User: My target is protein E6 from human papillomavirus 4.

Target sequence: MADGRPATLDDFCRRFDISFFDLRLTCIFCSHTVDLADLALFYLKKLSLVFRGNCYYACCSECLRLSALFEQENYFQCSIKAVHLEEIAQKKIKEICIRCICCLRLLDIVEKLDLLYSDETCYLIRGLWRGYCRNCIRKQ

Starting minibinder: MSPKERDKAIAEYYKLPEFSPETRKRIRRSARLINEKGSKEAARQLREIIIEFKKMLNSPLDQMIQ

Predicted starting complex, target first:
Amino acid sequence: MADGRPATLDDFCRRFDISFFDLRLTCIFCSHTVDLADLALFYLKKLSLVFRGNCYYACCSECLRLSALFEQENYFQCSIKAVHLEEIAQKKIKEICIRCICCLRLLDIVEKLDLLYSDETCYLIRGLWRGYCRNCIRKQ
Amino acid sequence: MSPKERDKAIAEYYKLPEFSPETRKRIRRSARLINEKGSKEAARQLREIIIEFKKMLNSPLDQMIQ
């Protein structure tokens, strides 16, 4: 029986022998076709495709932003100063996945170190760590 | 799709059980002790709660952002 796990866009393209530019994937939330710019962002954010009803789905950037806001509003659990994350997770900061609270982009190592050394706060939302990325910290 | 219809569509994927009021209280107490005192015991307790919560995650969105 197939594993059923979502695959990355590059794995999807390789397995089905499809050019990225020819992809026509539907957004899991709004059911519209995800345009190439949003698919590129989906790939750059390292998001996994969702397999449902024998179809693979992606997510447009607007629905992703709204989903992040929905989770922040309804699944916030606590705030933790970033300096404590390594003790909680039992990992070094480079191994801790932190996504942006606003846009869900993965924070890179520089952003994570900045959280640590600037005494910034991280947020536990739906069991996952969130923080502001460099692009969103100025907006909020 | 209208913003309201989009919000409704997103909400349909989050029909998962919420943490009990008791568990939410434990999370907030642990966070306070960690932030104010650096409590390693509270950190261990929060880690255990996170591990158990992650076992309950099963939505398509949870798969997407993991």

Where does the binder sit?

Expert: Its four helices cover a broad site, including target Phe29, Phe42, Phe70, Ile88 and the loop around Arg126. All structures and outcomes here are computed predictions, untested by experiment.

User: How does the binder mutant Met1Asp + Gln63Ile fare?

Expert: It ranks level with the start, which remains the reference, meaning the best design so far. Position 1 trades contact with target Cys30 for a hydrogen bond to His32. Ile63 rests on target Val50, whereas glutamine only grazes the surface.

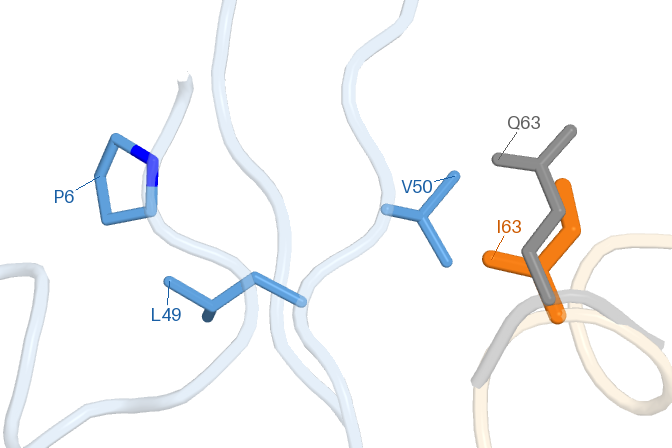
Gln63Ile near target Pro6, Leu49 and Val50, with the old side chain gray, the new one orange and target residues blue. The close-ups each come from a single predicted structure, whose polar contacts are dashed; the discussion ignores those that don't recur across predictions.

User: What about Arg28Gln + Met64Leu?

Expert: Predicted binding is essentially unchanged. Gln28 adds a hydrogen bond to the backbone of target Gln77. The binder's Leu64 occupies much the same hydrophobic pocket as methionine, exchanging target Leu47 for Phe29.

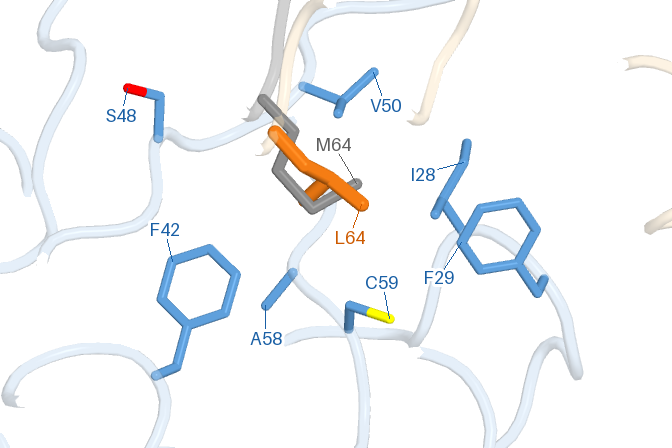
Met64Leu among target Phe29, Phe42, Val50 and Cys59.

User: And Ile34Tyr + Arg47Asn?

Expert: This mutant comes out far behind in the prediction. Ile34 lies against target Ile80, His84 and Ile88; tyrosine hydrogen-bonds to His84 and Glu87 but loses Ile80. Asn47 bonds to the backbone of target Ile88 but loses arginine's contact with Gln90. Poorer packing may outweigh the new bonds, though either replacement could be responsible.

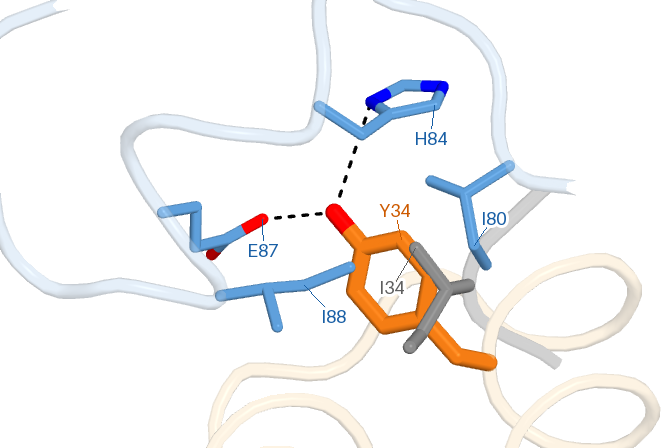
Ile34Tyr beside target Ile80, His84, Glu87 and Ile88.

User: What does Asn35Asp + Phe53Ile do?

Expert: The ranking hardly moves. Asn35 hydrogen-bonds to the target backbone at Ser79 and Lys81, while aspartate keeps only the Lys81 bond and touches Ile80. Ile53 meets target Arg126 and Gly127, as phenylalanine does.

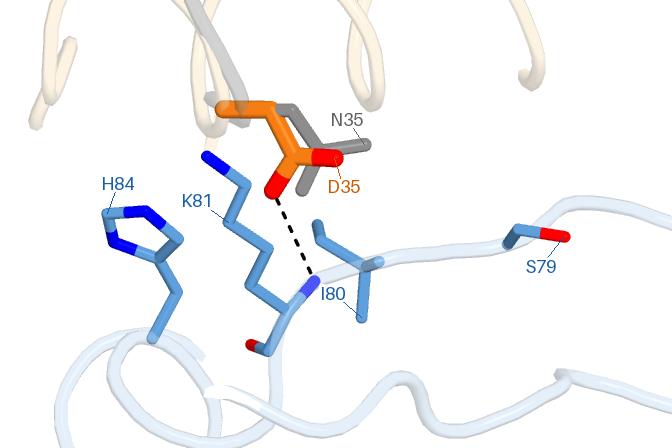
Asn35Asp with target Ser79, Ile80 and Lys81.

User: How about Ala9Arg + Tyr14Val?

Expert: It is predicted to bind more tightly and becomes the reference. Ala9 scarcely reaches the target, whereas arginine hydrogen-bonds to its Ser31 and the backbone of Ile28 and Phe29. Val14 keeps tyrosine's contacts with target Phe70, Glu71, Tyr75 and Arg126, giving up hydrogen bonds to Glu71 and Tyr75 for a backbone bond to Arg126. Binder Leu16 and Ser59 also engage that arginine. The smaller valine may let its neighbours settle closer, but neither replacement is tested alone.

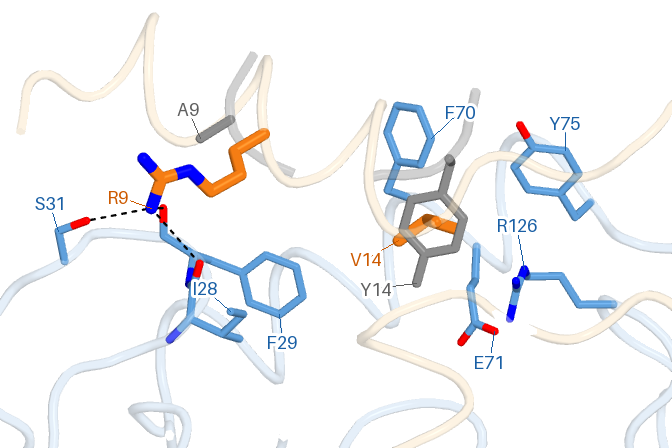
Ala9Arg + Tyr14Val with target Phe29, Ser31, Phe70, Glu71, Tyr75 and Arg126.

User: From there, what about Tyr13Trp + Val14Tyr?

Expert: That ranks slightly lower, so the reference stands. Trp13 retains the packing but lacks tyrosine's hydrogen bond to target Arg52. Tyr14 regains its bond to target Glu71, while binder Leu16 and Ser59 lose their contacts with target Arg126. This fits a preference for valine, although tryptophan could also explain it.

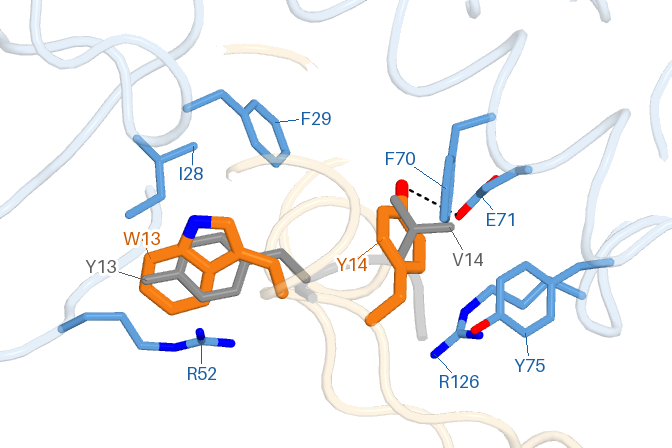
Tyr13Trp + Val14Tyr near target Phe29, Arg52, Glu71 and Arg126.

User: And Met1Pro + Phe53Ile?

Expert: The pair comes out slightly ahead in the prediction and is carried forward. Pro1 keeps methionine's contact with target Cys30 and adds Ser31, while Ile53 keeps target Gly127 but loses Arg126. Proline's rigidity may steady the binder's tip, though its contribution is not isolated.

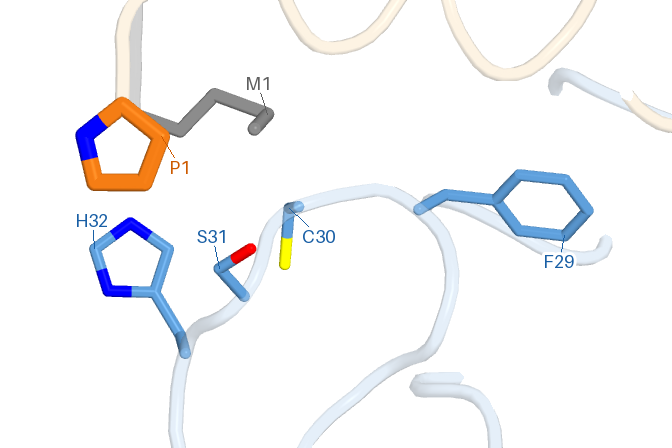
Met1Pro beside target Cys30, Ser31 and His32.

User: What does Lys54Arg do alone?

Expert: It ties with the reference and is not kept. Lysine only brushes target Gly127 and Leu128; arginine lies against both and hydrogen-bonds to the Gly127 backbone. Losses elsewhere, including binder Ile65 against target Leu128, may offset this.

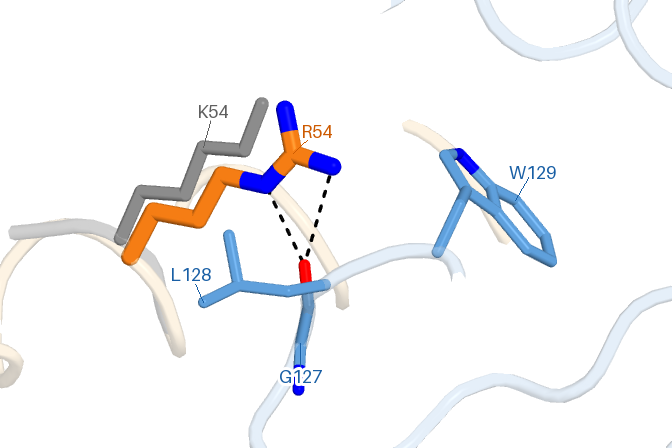
Lys54Arg near target Gly127, Leu128 and Trp129.

User: How does Arg9Thr + Gln63Val compare?

Expert: It performs about the same in silico. Thr9 still touches target Phe29 and Val63 still touches target Val50, but both positions lose their hydrogen bonds, suggesting that those bonds contribute little.

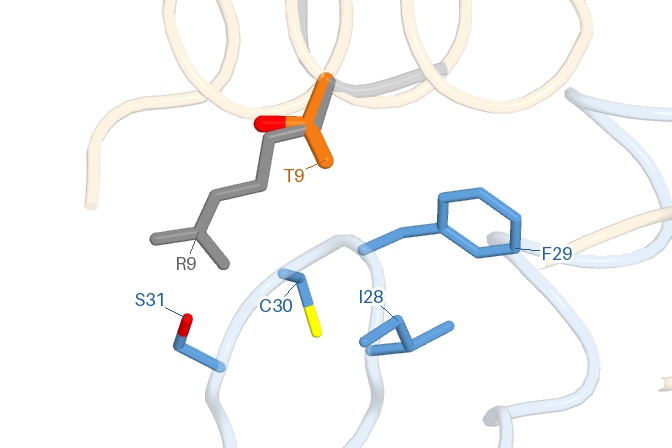
Arg9Thr with target Ile28, Phe29 and Ser31.

User: And Arg9Lys + Asn35Gln?

Expert: No clear difference emerges in the prediction. Lys9 keeps the hydrogen bond to target Ser31 but drops the one to the Phe29 backbone. Gln35, a longer amide, preserves asparagine's bonds and also touches target Ile80.

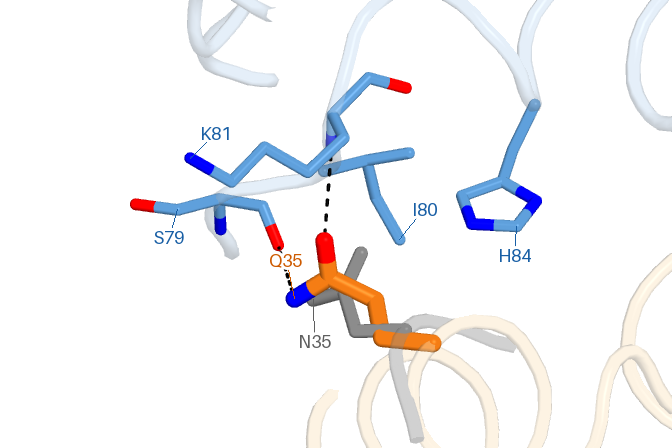
Asn35Gln beside target Ser79, Ile80 and Lys81.

User: What happens with Leu16Ala?

Expert: The rank holds steady. Alanine retains the backbone hydrogen bond to target Tyr75 and the contacts with Tyr75 and Arg126, so leucine's extra bulk seems dispensable.

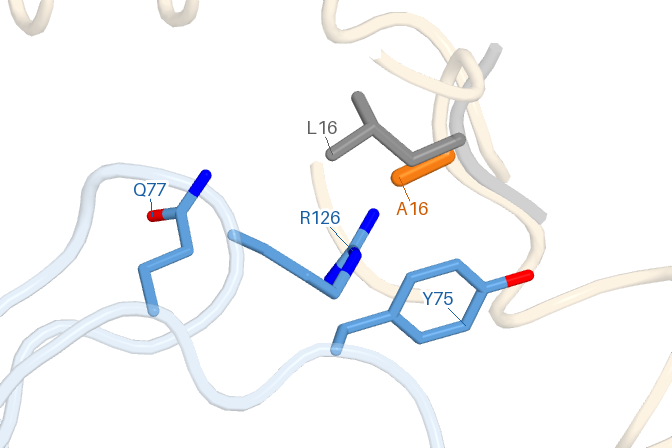
Leu16Ala near target Tyr75, Gln77 and Arg126.

User: And Leu61Phe?

Expert: It slightly outperforms the reference in silico and takes its place. Leucine touches only target Glu71, whereas phenylalanine also reaches Ser67, Leu104 and Arg126. The gain belongs to this single replacement, probably because the broad ring fills the space more fully.

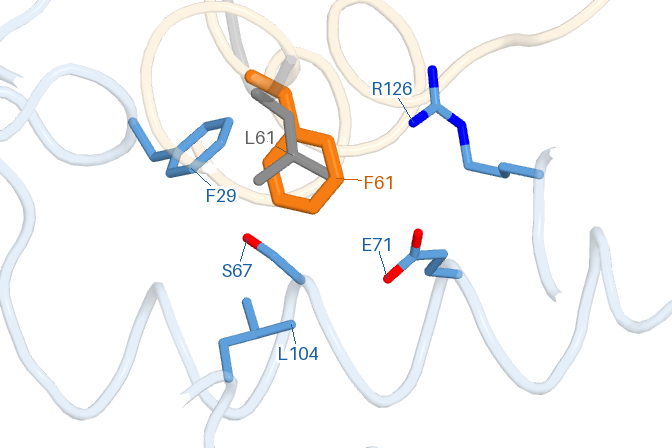
Leu61Phe among target Ser67, Glu71, Leu104 and Arg126.

User: How does Ala11Val + Ile50Met fare?

Expert: It ranks alongside the new reference. Position 11 still meets target Phe70, and position 50 target Leu124 and Trp129, so both appear to tolerate another nonpolar shape.

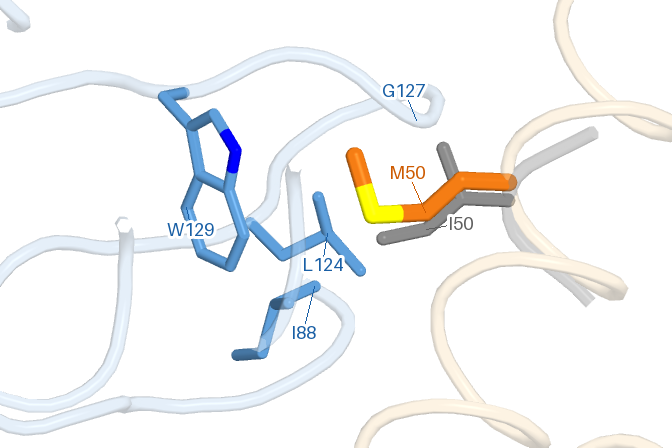
Ile50Met beside target Leu124 and Trp129.

User: What about Arg9Trp?

Expert: Predicted binding stays much the same. Tryptophan rests on target Phe29 without arginine's hydrogen bonds to Ile28, Phe29 and Ser31. This again suggests that position 9 does not depend on them.

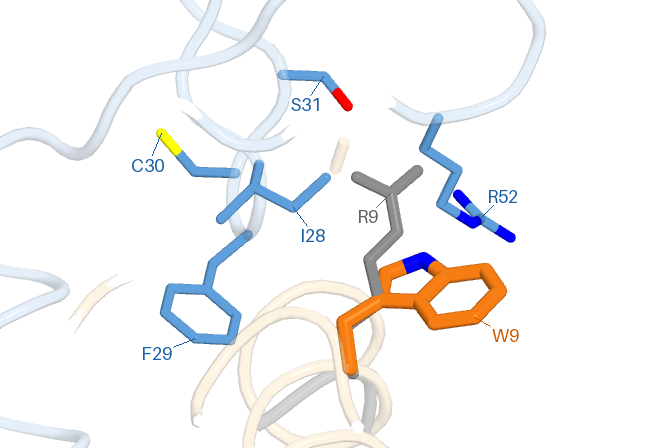
Arg9Trp near target Ile28, Phe29 and Ser31.

User: And Ile65Glu?

Expert: This mutant is predicted to bind slightly more weakly and is set aside. Glutamate keeps the backbone hydrogen bond to target Arg99 and gains a salt bridge with Arg130, but sits close to target Glu71. Repulsion between the acids, or the cost of partly burying a charge, may outweigh the bridge.

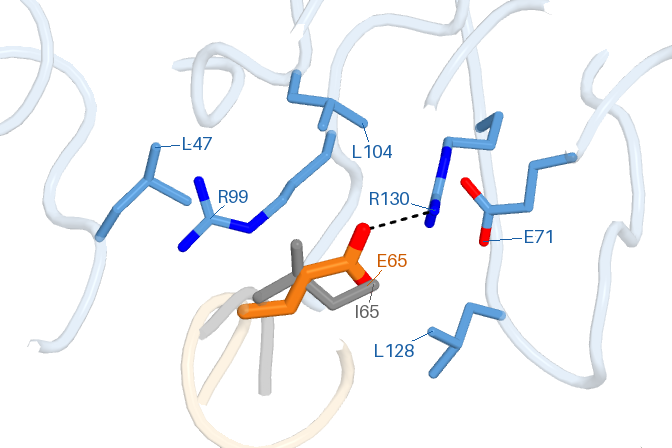
Ile65Glu with target Glu71, Arg99 and Arg130.

User: What does Leu16Ala + Met64Leu do?

Expert: It comes out even, leaving the reference in place. Ala16 still touches target Tyr75 and Arg126, though without the backbone bond. The binder's Leu64 keeps target Phe42, Val50 and Cys59 but loses methionine's contacts with target Leu47 and Leu64, apparently at little cost.

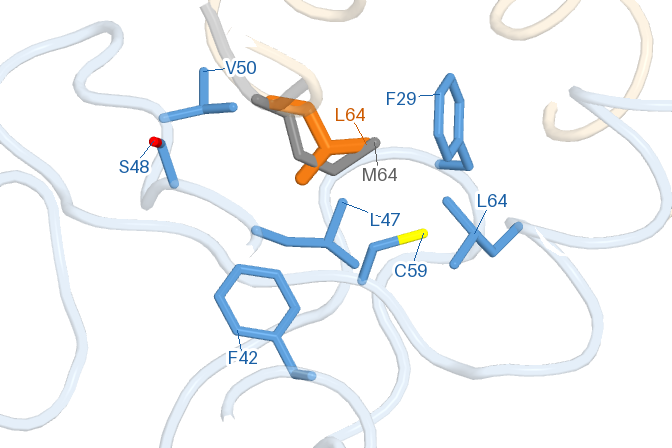
Binder Met64Leu among target Phe42, Leu47, Val50, Cys59 and Leu64.

User: Which design ranks highest overall?

Expert: The one carrying Met1Pro + Ala9Arg + Tyr14Val + Phe53Ile + Leu61Phe. It ranks far higher than the start, and its interface is predicted with confidence.

Its sequence: PSPKERDKRIAEYVKLPEFSPETRKRIRRSARLINEKGSKEAARQLREIIIEIKKMLNSPFDQMIQ

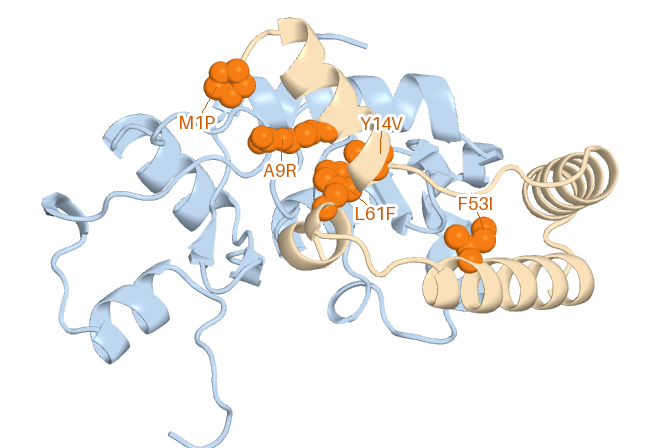
The whole final complex, with the target pale blue, the binder pale orange and side chains that differ from the start as orange spheres.

User: What does this target want from a binder?

Expert: The predictions favor well-fitted nonpolar packing across the site. On the binder's first helix, Ile10 and a compact Val14 cover the region around target Phe70, while Tyr13 hydrogen-bonds to target Arg52. Binder position 9 accepts varied side chains that reach target Phe29, and Pro1 paired with Ile53 is mildly favored.

In the middle helices, binder Ile34 and Leu46 cover target Ile80 and Ile88, a polar residue at 35 bonds to the target backbone, and isoleucine or methionine at 50 meets target Leu124 and Trp129. On the fourth helix, the predictions slightly favor phenylalanine over leucine at 61 and accept methionine or leucine at 64, with binder Asp62 pairing with target Arg126. Ile10, Leu46 and Asp62 are never varied, so their roles rest on modelled contacts alone.

The predictions argue most strongly against Ile34Tyr + Arg47Asn, and mildly against Tyr13Trp + Val14Tyr or an acid at 65 near target Glu71. Extra hydrogen bonds or salt bridges alone do not reliably raise a design's rank.